# Design review: a nanobody against a Sphingomonadaceae DUF2384 domain-containing protein

The target is a DUF2384 domain-containing protein from Sphingomonadaceae, possibly a single domain of it.

Target sequence: MTGLQDEAHAALVDLAGRIMLTHDIDSDHAMRLLSIDRAEAEDMIHLGRLWSPVGVVRAERLRLFINILIRLEWRLNHDSRAIRHAMNLPLDALGGAAPADRFGGSLEDLRELRSAIDTVAAPTIKWWRVGH

Starting nanobody sequence: QVQLVESVGGLVQPGDSLRLSCAASGPNFDSYSMAWFRQVPGKEREFVSHIYRGVITFYADSVEGRFTISRDSAKRTVYLQMNTLAPEDTAAYYCAAIDRRRILIGLASGYESWGQGTLVTVSS

All structures and binding changes described here are computed predictions, not experimental observations.

## Step 1: Y52V/R102T

The nanobody's Tyr52, in CDR2, hydrogen-bonds to target Asp14 and rests against Leu15, while Arg102, in CDR3, has no stable partner. The mutations are predicted to be tolerated, but are not adopted. Val52 loses the tyrosine's interactions and Thr102 only grazes target Leu15 and Arg18, so the contacts do not explain the tolerance.

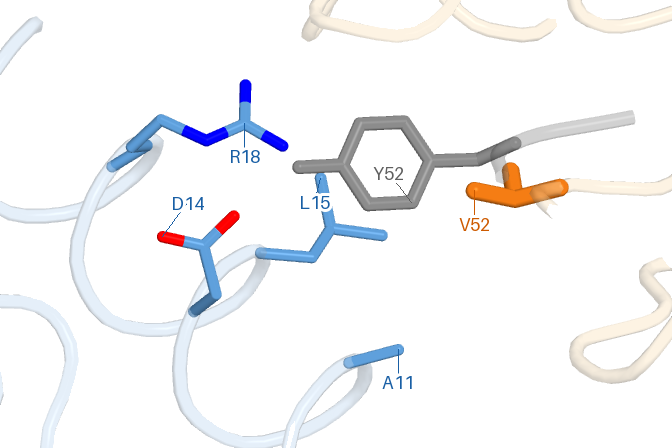
Y52V, with the old side chain gray, the new one orange, and target Ala11, Asp14, Leu15 and Arg18 blue. The close-ups each come from a single predicted structure, whose polar contacts are dashed; some don't hold up in repeat predictions, and the text doesn't count them.

## Step 2: I56L

Ile56, in CDR2, lies against Ala11, Leu12 and Leu15 on a target helix. Leucine is predicted to boost binding, and this variant becomes the parent sequence. The nanobody shifts: Leu56 covers target Ala8, Ala11 and Leu12, and neighbouring Val55 reaches target Glu7. Branching farther from the backbone probably suits this alanine-lined surface.

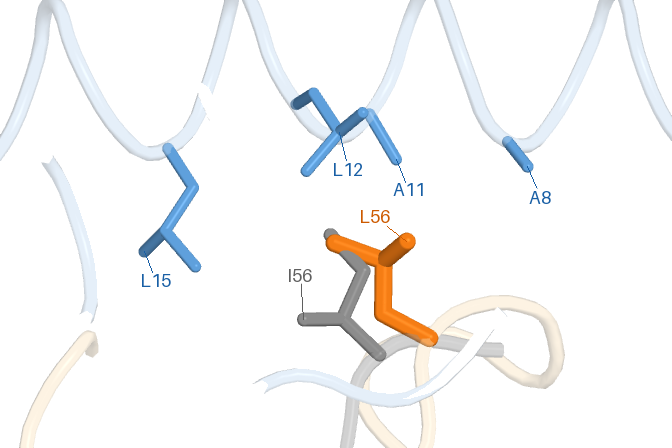
I56L beside target Ala8, Ala11, Leu12 and Leu15.

## Step 3: F58W

In the new parent sequence, CDR2's Phe58 contacts target Leu15 and Val130. Predicted affinity is lower with tryptophan, so phenylalanine stays. Trp58 adds target Ile70, but binder Leu56 loses target Ala8 and binder Arg101 loses its backbone hydrogen bond to target Arg18. The larger ring may unseat other parts of the interface.

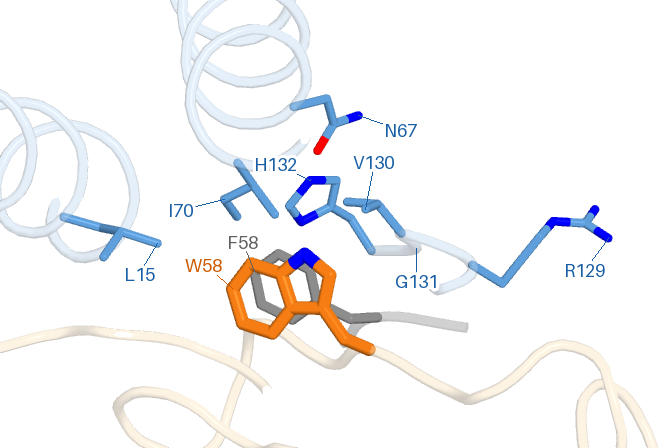
F58W among target Leu15, Ile70 and Val130.

## Step 4: G106L

Gly106, in CDR3, only brushes target Trp74 and Trp128. The mutation is predicted to be damaging and is dropped. Leu106 reaches target Ile70, while binder Leu56 and Ile103 lose target Ala8 and Leu15, respectively. Glycine's small size or flexibility may help the loop settle.

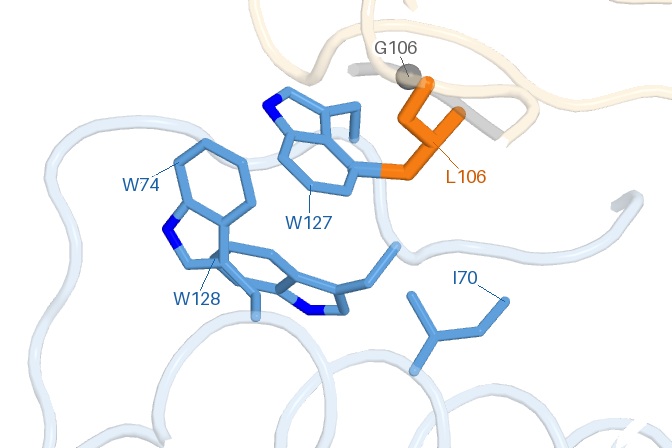
G106L near target Ile70, Trp74 and Trp128.

## Step 5: T57Y

The backbone of CDR2's Thr57 hydrogen-bonds to that of target Gly131. Tyrosine is predicted to diminish binding and is not kept. It preserves the bond and adds packing against target Gly131 and His132, so the contacts offer no clear cause.

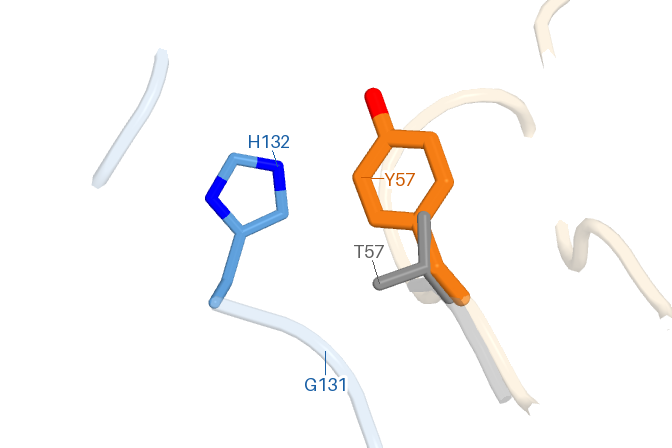
T57Y beside target Gly131 and His132.

## Step 6: T57W/G106I

Binder Thr57 bonds to target Gly131, and binder Gly106 skims target Trp74 and Trp128. Replacing both lowers predicted affinity, and the parent sequence stands. In a shifted pose, Ile106 meets target Ile70 and Trp74, while Trp57 finds no lasting contact. Added bulk at either position could be responsible.

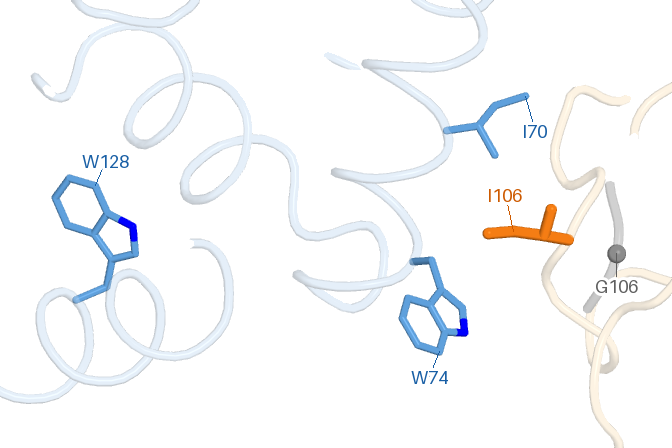
G106I near target Ile70, Trp74 and Trp128.

## Step 7: L56I/R100K

Binder Leu56 covers target Ala8, Ala11 and Leu12, whereas CDR3's Arg100 has no consistent partner. The pair is predicted to be damaging and is discarded. Ile56 misses target Ala8, and Lys100 remains unengaged. Given step 2, the return to isoleucine is the likelier cause.

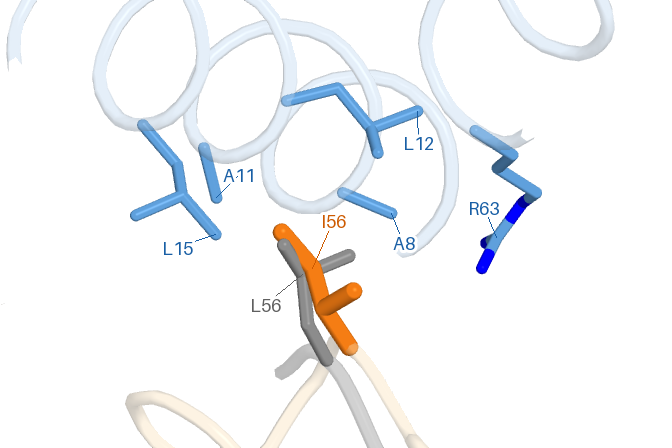
L56I against target Ala8, Ala11, Leu12 and Leu15.

## Step 8: Y52H/I98V

Binder Tyr52 hydrogen-bonds to target Asp14 and Arg18 and touches Leu15; Ile98, in CDR3, makes no sustained contact. Predicted affinity is far lower, and the variant is set aside. His52 keeps target Leu15 but forms neither hydrogen bond, and binder Val55 leaves target Glu7. The missing bonds may matter here, although an indirect effect of Val98 cannot be excluded.

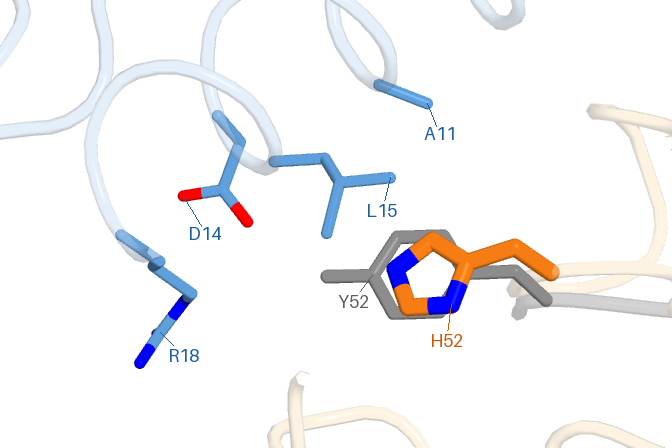
Y52H facing target Ala11, Asp14, Leu15 and Arg18.

## Step 9: Y59E

Tyr59, in CDR2, shares a backbone hydrogen bond with target Arg129. Glutamate leaves predicted binding about the same, and the parent sequence is retained. Glu59 has no persistent contact, suggesting that this bond is dispensable.

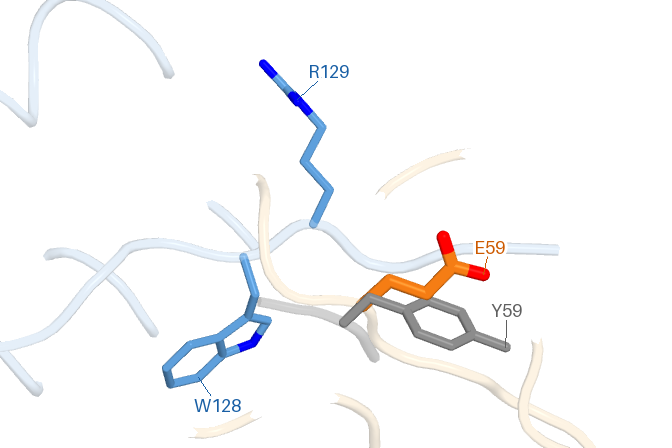
Y59E near target Trp128 and Arg129.

## Step 10: R101Y/R102L

In CDR3, Arg101 hydrogen-bonds through its backbone to target Arg18, which Arg102 only grazes. The mutations are predicted to diminish binding and are dropped. Tyr101 keeps the bond and leans on target Arg18, while Leu102 disengages. Exposing hydrophobic side chains may be costly, but the contacts do not settle the cause.

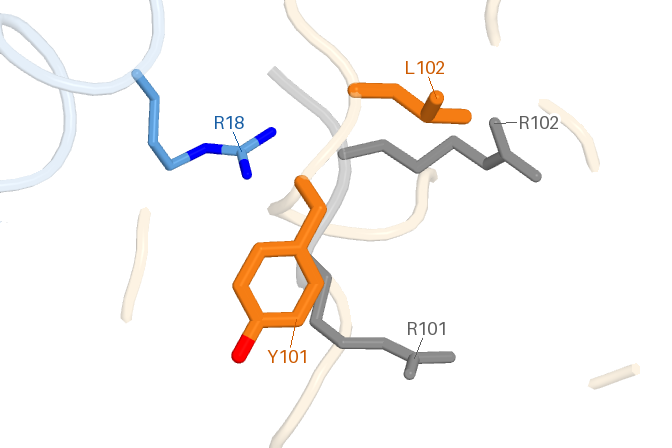
R101Y/R102L around target Arg18.

## Step 11: R101Q/L104G

Binder Arg101 has its backbone bond to target Arg18, and CDR3's Leu104 rests on target His78. The pair is predicted to be tolerated, without replacing the parent sequence. Gln101 and Gly104 only brush those partners, so neither original interaction appears essential.

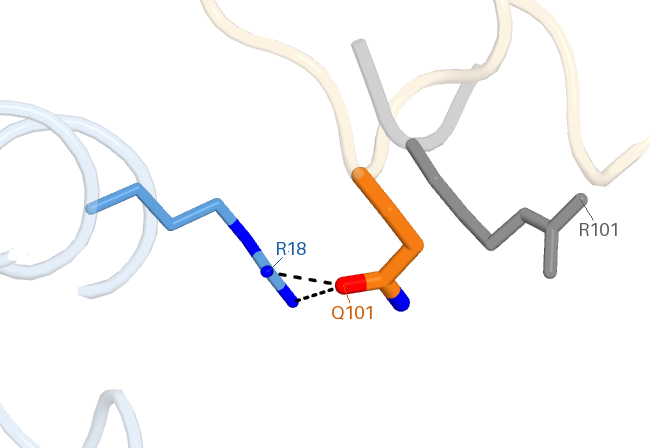
R101Q beside target Arg18.

## Step 12: L56F

Binder Leu56 sits on target Ala8, Ala11 and Leu12. Phenylalanine is predicted to be severely damaging, so leucine stays. No reliable binding geometry emerges; plausibly, the rigid ring is too large to fit against the helix.

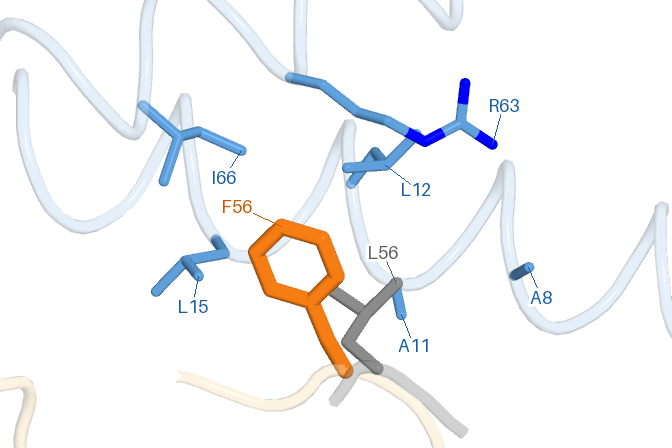
L56F with target Ala8, Ala11, Leu12 and Leu15.

## Step 13: R102K/G106L

Binder Arg102 lightly touches target Arg18, as binder Gly106 does target Trp74 and Trp128. Predicted affinity is lower, and neither mutation is kept. Lys102 remains peripheral, while Leu106 contacts target Ile70 and Trp74 in an altered pose. Step 4 points to the leucine as the probable liability.

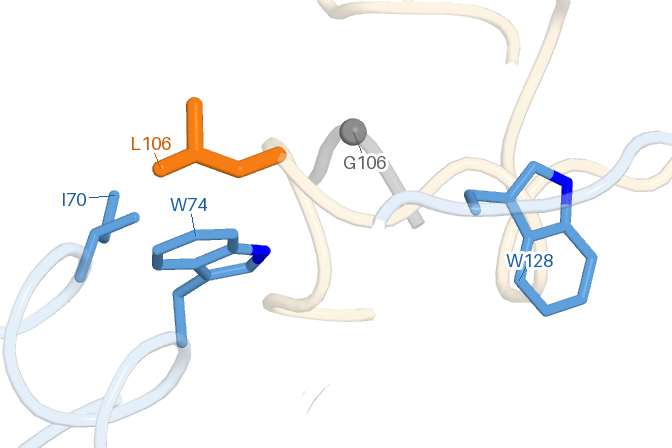
G106L beside target Ile70, Trp74 and Trp128.

## Step 14: Y52H/F58Y

Binder Tyr52 hydrogen-bonds to target Asp14 and Arg18, binder Phe58 contacts target Val130, and both touch target Leu15. The combination is predicted to be advantageous and becomes the parent sequence.

His52 hydrogen-bonds to target Asp14 and nestles against Ala11, Leu15 and Arg18. Binder Tyr58 adds target Trp128, binder Leu56 trades target Ala8 for Leu15, and the backbone of binder Arg100 bonds to target Arg18. Histidine lacks its hydrogen bond in step 8, so its value may depend on its neighbours. Neither mutation can be credited alone.

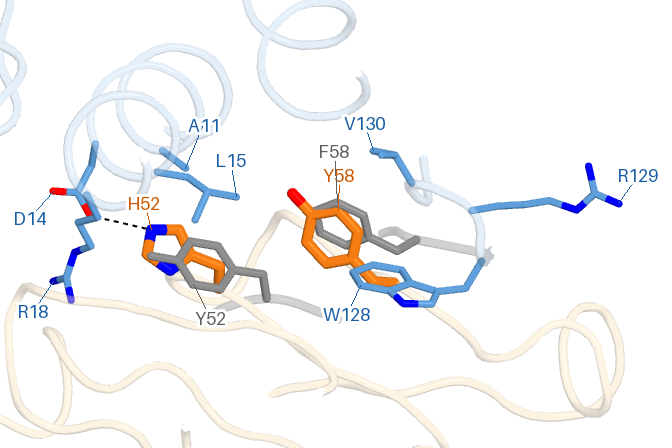
Y52H/F58Y among target Asp14, Leu15, Arg18, Trp128 and Val130.

## Step 15: S31D/L56K

Ser31, in CDR1, grazes target Arg18, and binder Leu56 now covers target Ala11, Leu12 and Leu15. The mutations are predicted to diminish binding sharply and are rejected. The variant cannot be placed with confidence. Burying lysine's charge on a hydrophobic patch is a likely problem, though Asp31 may contribute.

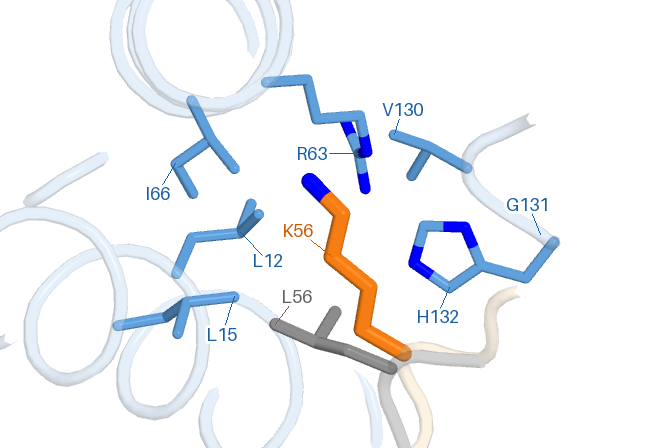
L56K, overlaid on the parent sequence's pose, near target Leu12, Leu15, Arg63 and Ile66.

## Step 16: T57S/Y58F

Binder Thr57 pairs with the backbone of target Gly131, while binder Tyr58 spans target Leu15, Trp128 and Val130. Predicted affinity is much lower, leaving the parent sequence in place. The nanobody moves, Ser57 disengages, and Phe58 contacts target Leu15, Ile66 and Ile70. Binder His52 and Arg100 lose their hold on target Arg18, and binder Arg101 its salt bridge to target Asp14. Together, Thr57 and Tyr58 may steady the pose against the target's C-terminal tail.

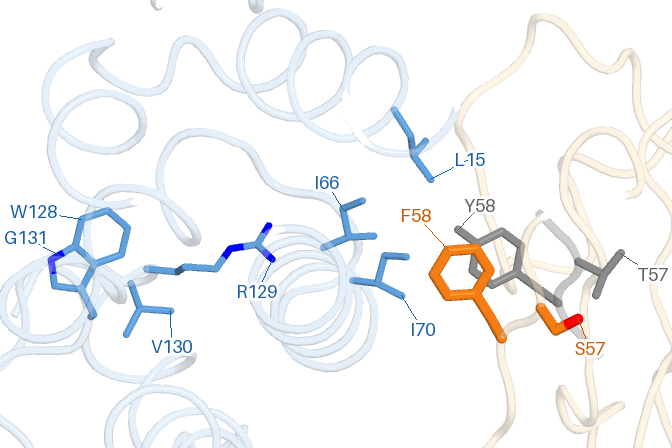
T57S/Y58F among target Leu15, Ile66, Ile70, Trp128 and Gly131.

## Step 17: T57A

This step changes only binder Thr57, the backbone partner of target Gly131. Alanine is predicted to be tolerated but is not carried forward. The bond disappears, while binder Tyr58 gains target Ile66 and binder Leu104 and Ile105 engage target His78, perhaps compensating. This hints that losing the tyrosine matters more in step 16.

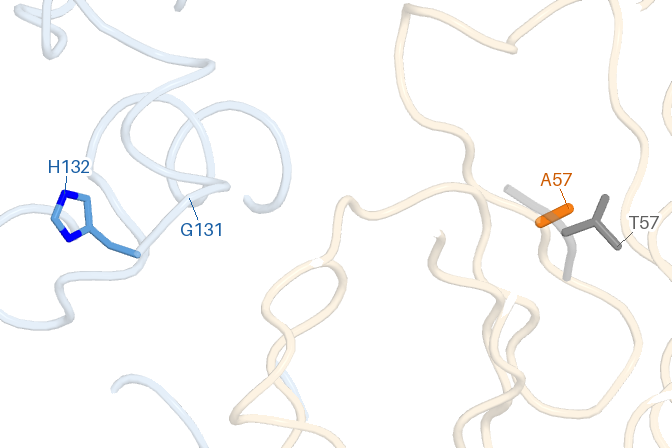
T57A next to target Gly131 and His132.

## Step 18: R101P/R102L

Binder Arg101 now forms a salt bridge with target Asp14 and hydrogen-bonds to the backbone of target Met44, Ile45 and His46. Binder Arg102 pairs with target Asp24 and both touches and hydrogen-bonds to target Leu21 and Thr22. The mutations are predicted to be damaging and are not adopted. Pro101 merely skims target Arg18 and Leu21, and Leu102 retains only the packing. The lost polar interactions are the likely cause, possibly compounded by proline's rigidity.

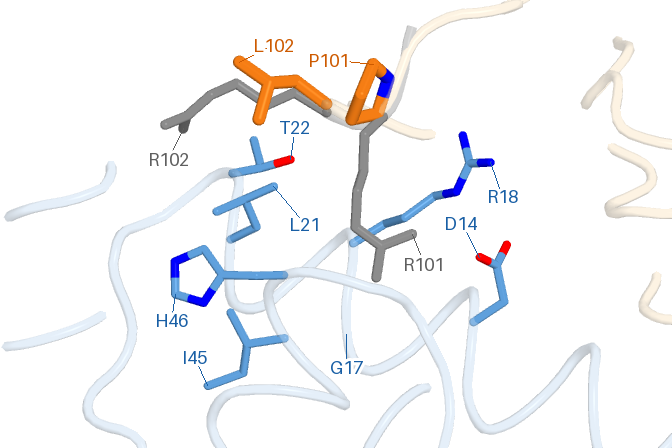
R101P/R102L near target Asp14, Arg18, Leu21, Thr22 and His46.

## The design with Y52H/I56L/F58Y

The best design overall comes from step 14 and includes the mutation from step 2. Its predicted affinity is far higher than that of the starting nanobody, with moderate confidence in the modelled interface.

Final sequence: QVQLVESVGGLVQPGDSLRLSCAASGPNFDSYSMAWFRQVPGKEREFVSHIHRGVLTYYADSVEGRFTISRDSAKRTVYLQMNTLAPEDTAAYYCAAIDRRRILIGLASGYESWGQGTLVTVSS

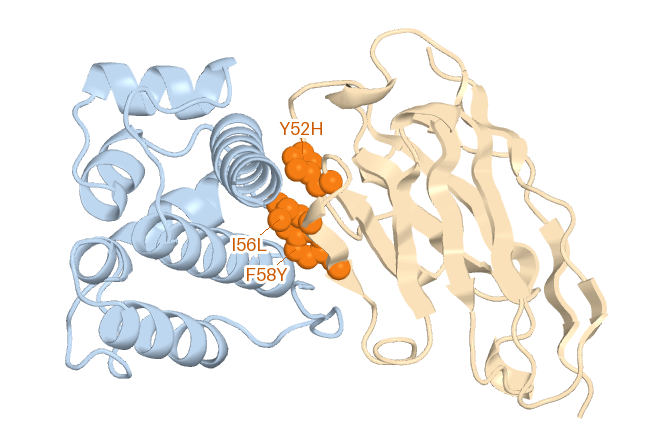
The final complex, with the target pale blue, the nanobody pale orange and the Y52H/I56L/F58Y side chains as orange spheres.

## What the target wants from a binder

The predictions favor a CDR2 that links the target helix around Ala11, Asp14 and Leu15 to the tail around Trp128 and Val130. Binder position 56 does best with leucine: isoleucine is less favorable, and phenylalanine, or lysine alongside S31D, far less so. Histidine at 52 and tyrosine at 58 are favored together, supplying a hydrogen bond to the helix and aromatic packing across to the tail. Binder Arg53 adds a salt bridge to target Asp14, while framework Phe47 and Glu64 meet target Trp128 and Arg129.

In CDR3, the predictions favor keeping the arginines at 101 and 102, which reach acidic side chains and backbone groups, and glycine at 106. Binder Ile103 and Ile105 give hydrophobic cover to target Leu15, though neither is varied here.

The predictions argue against tryptophan at 58, large aromatics at 57, bulky aliphatic residues at 106, and the pairs Y52H/I98V and T57S/Y58F. Larger side chains repeatedly gain local contacts while predicted affinity falls, so each mutation is best judged across the whole interface.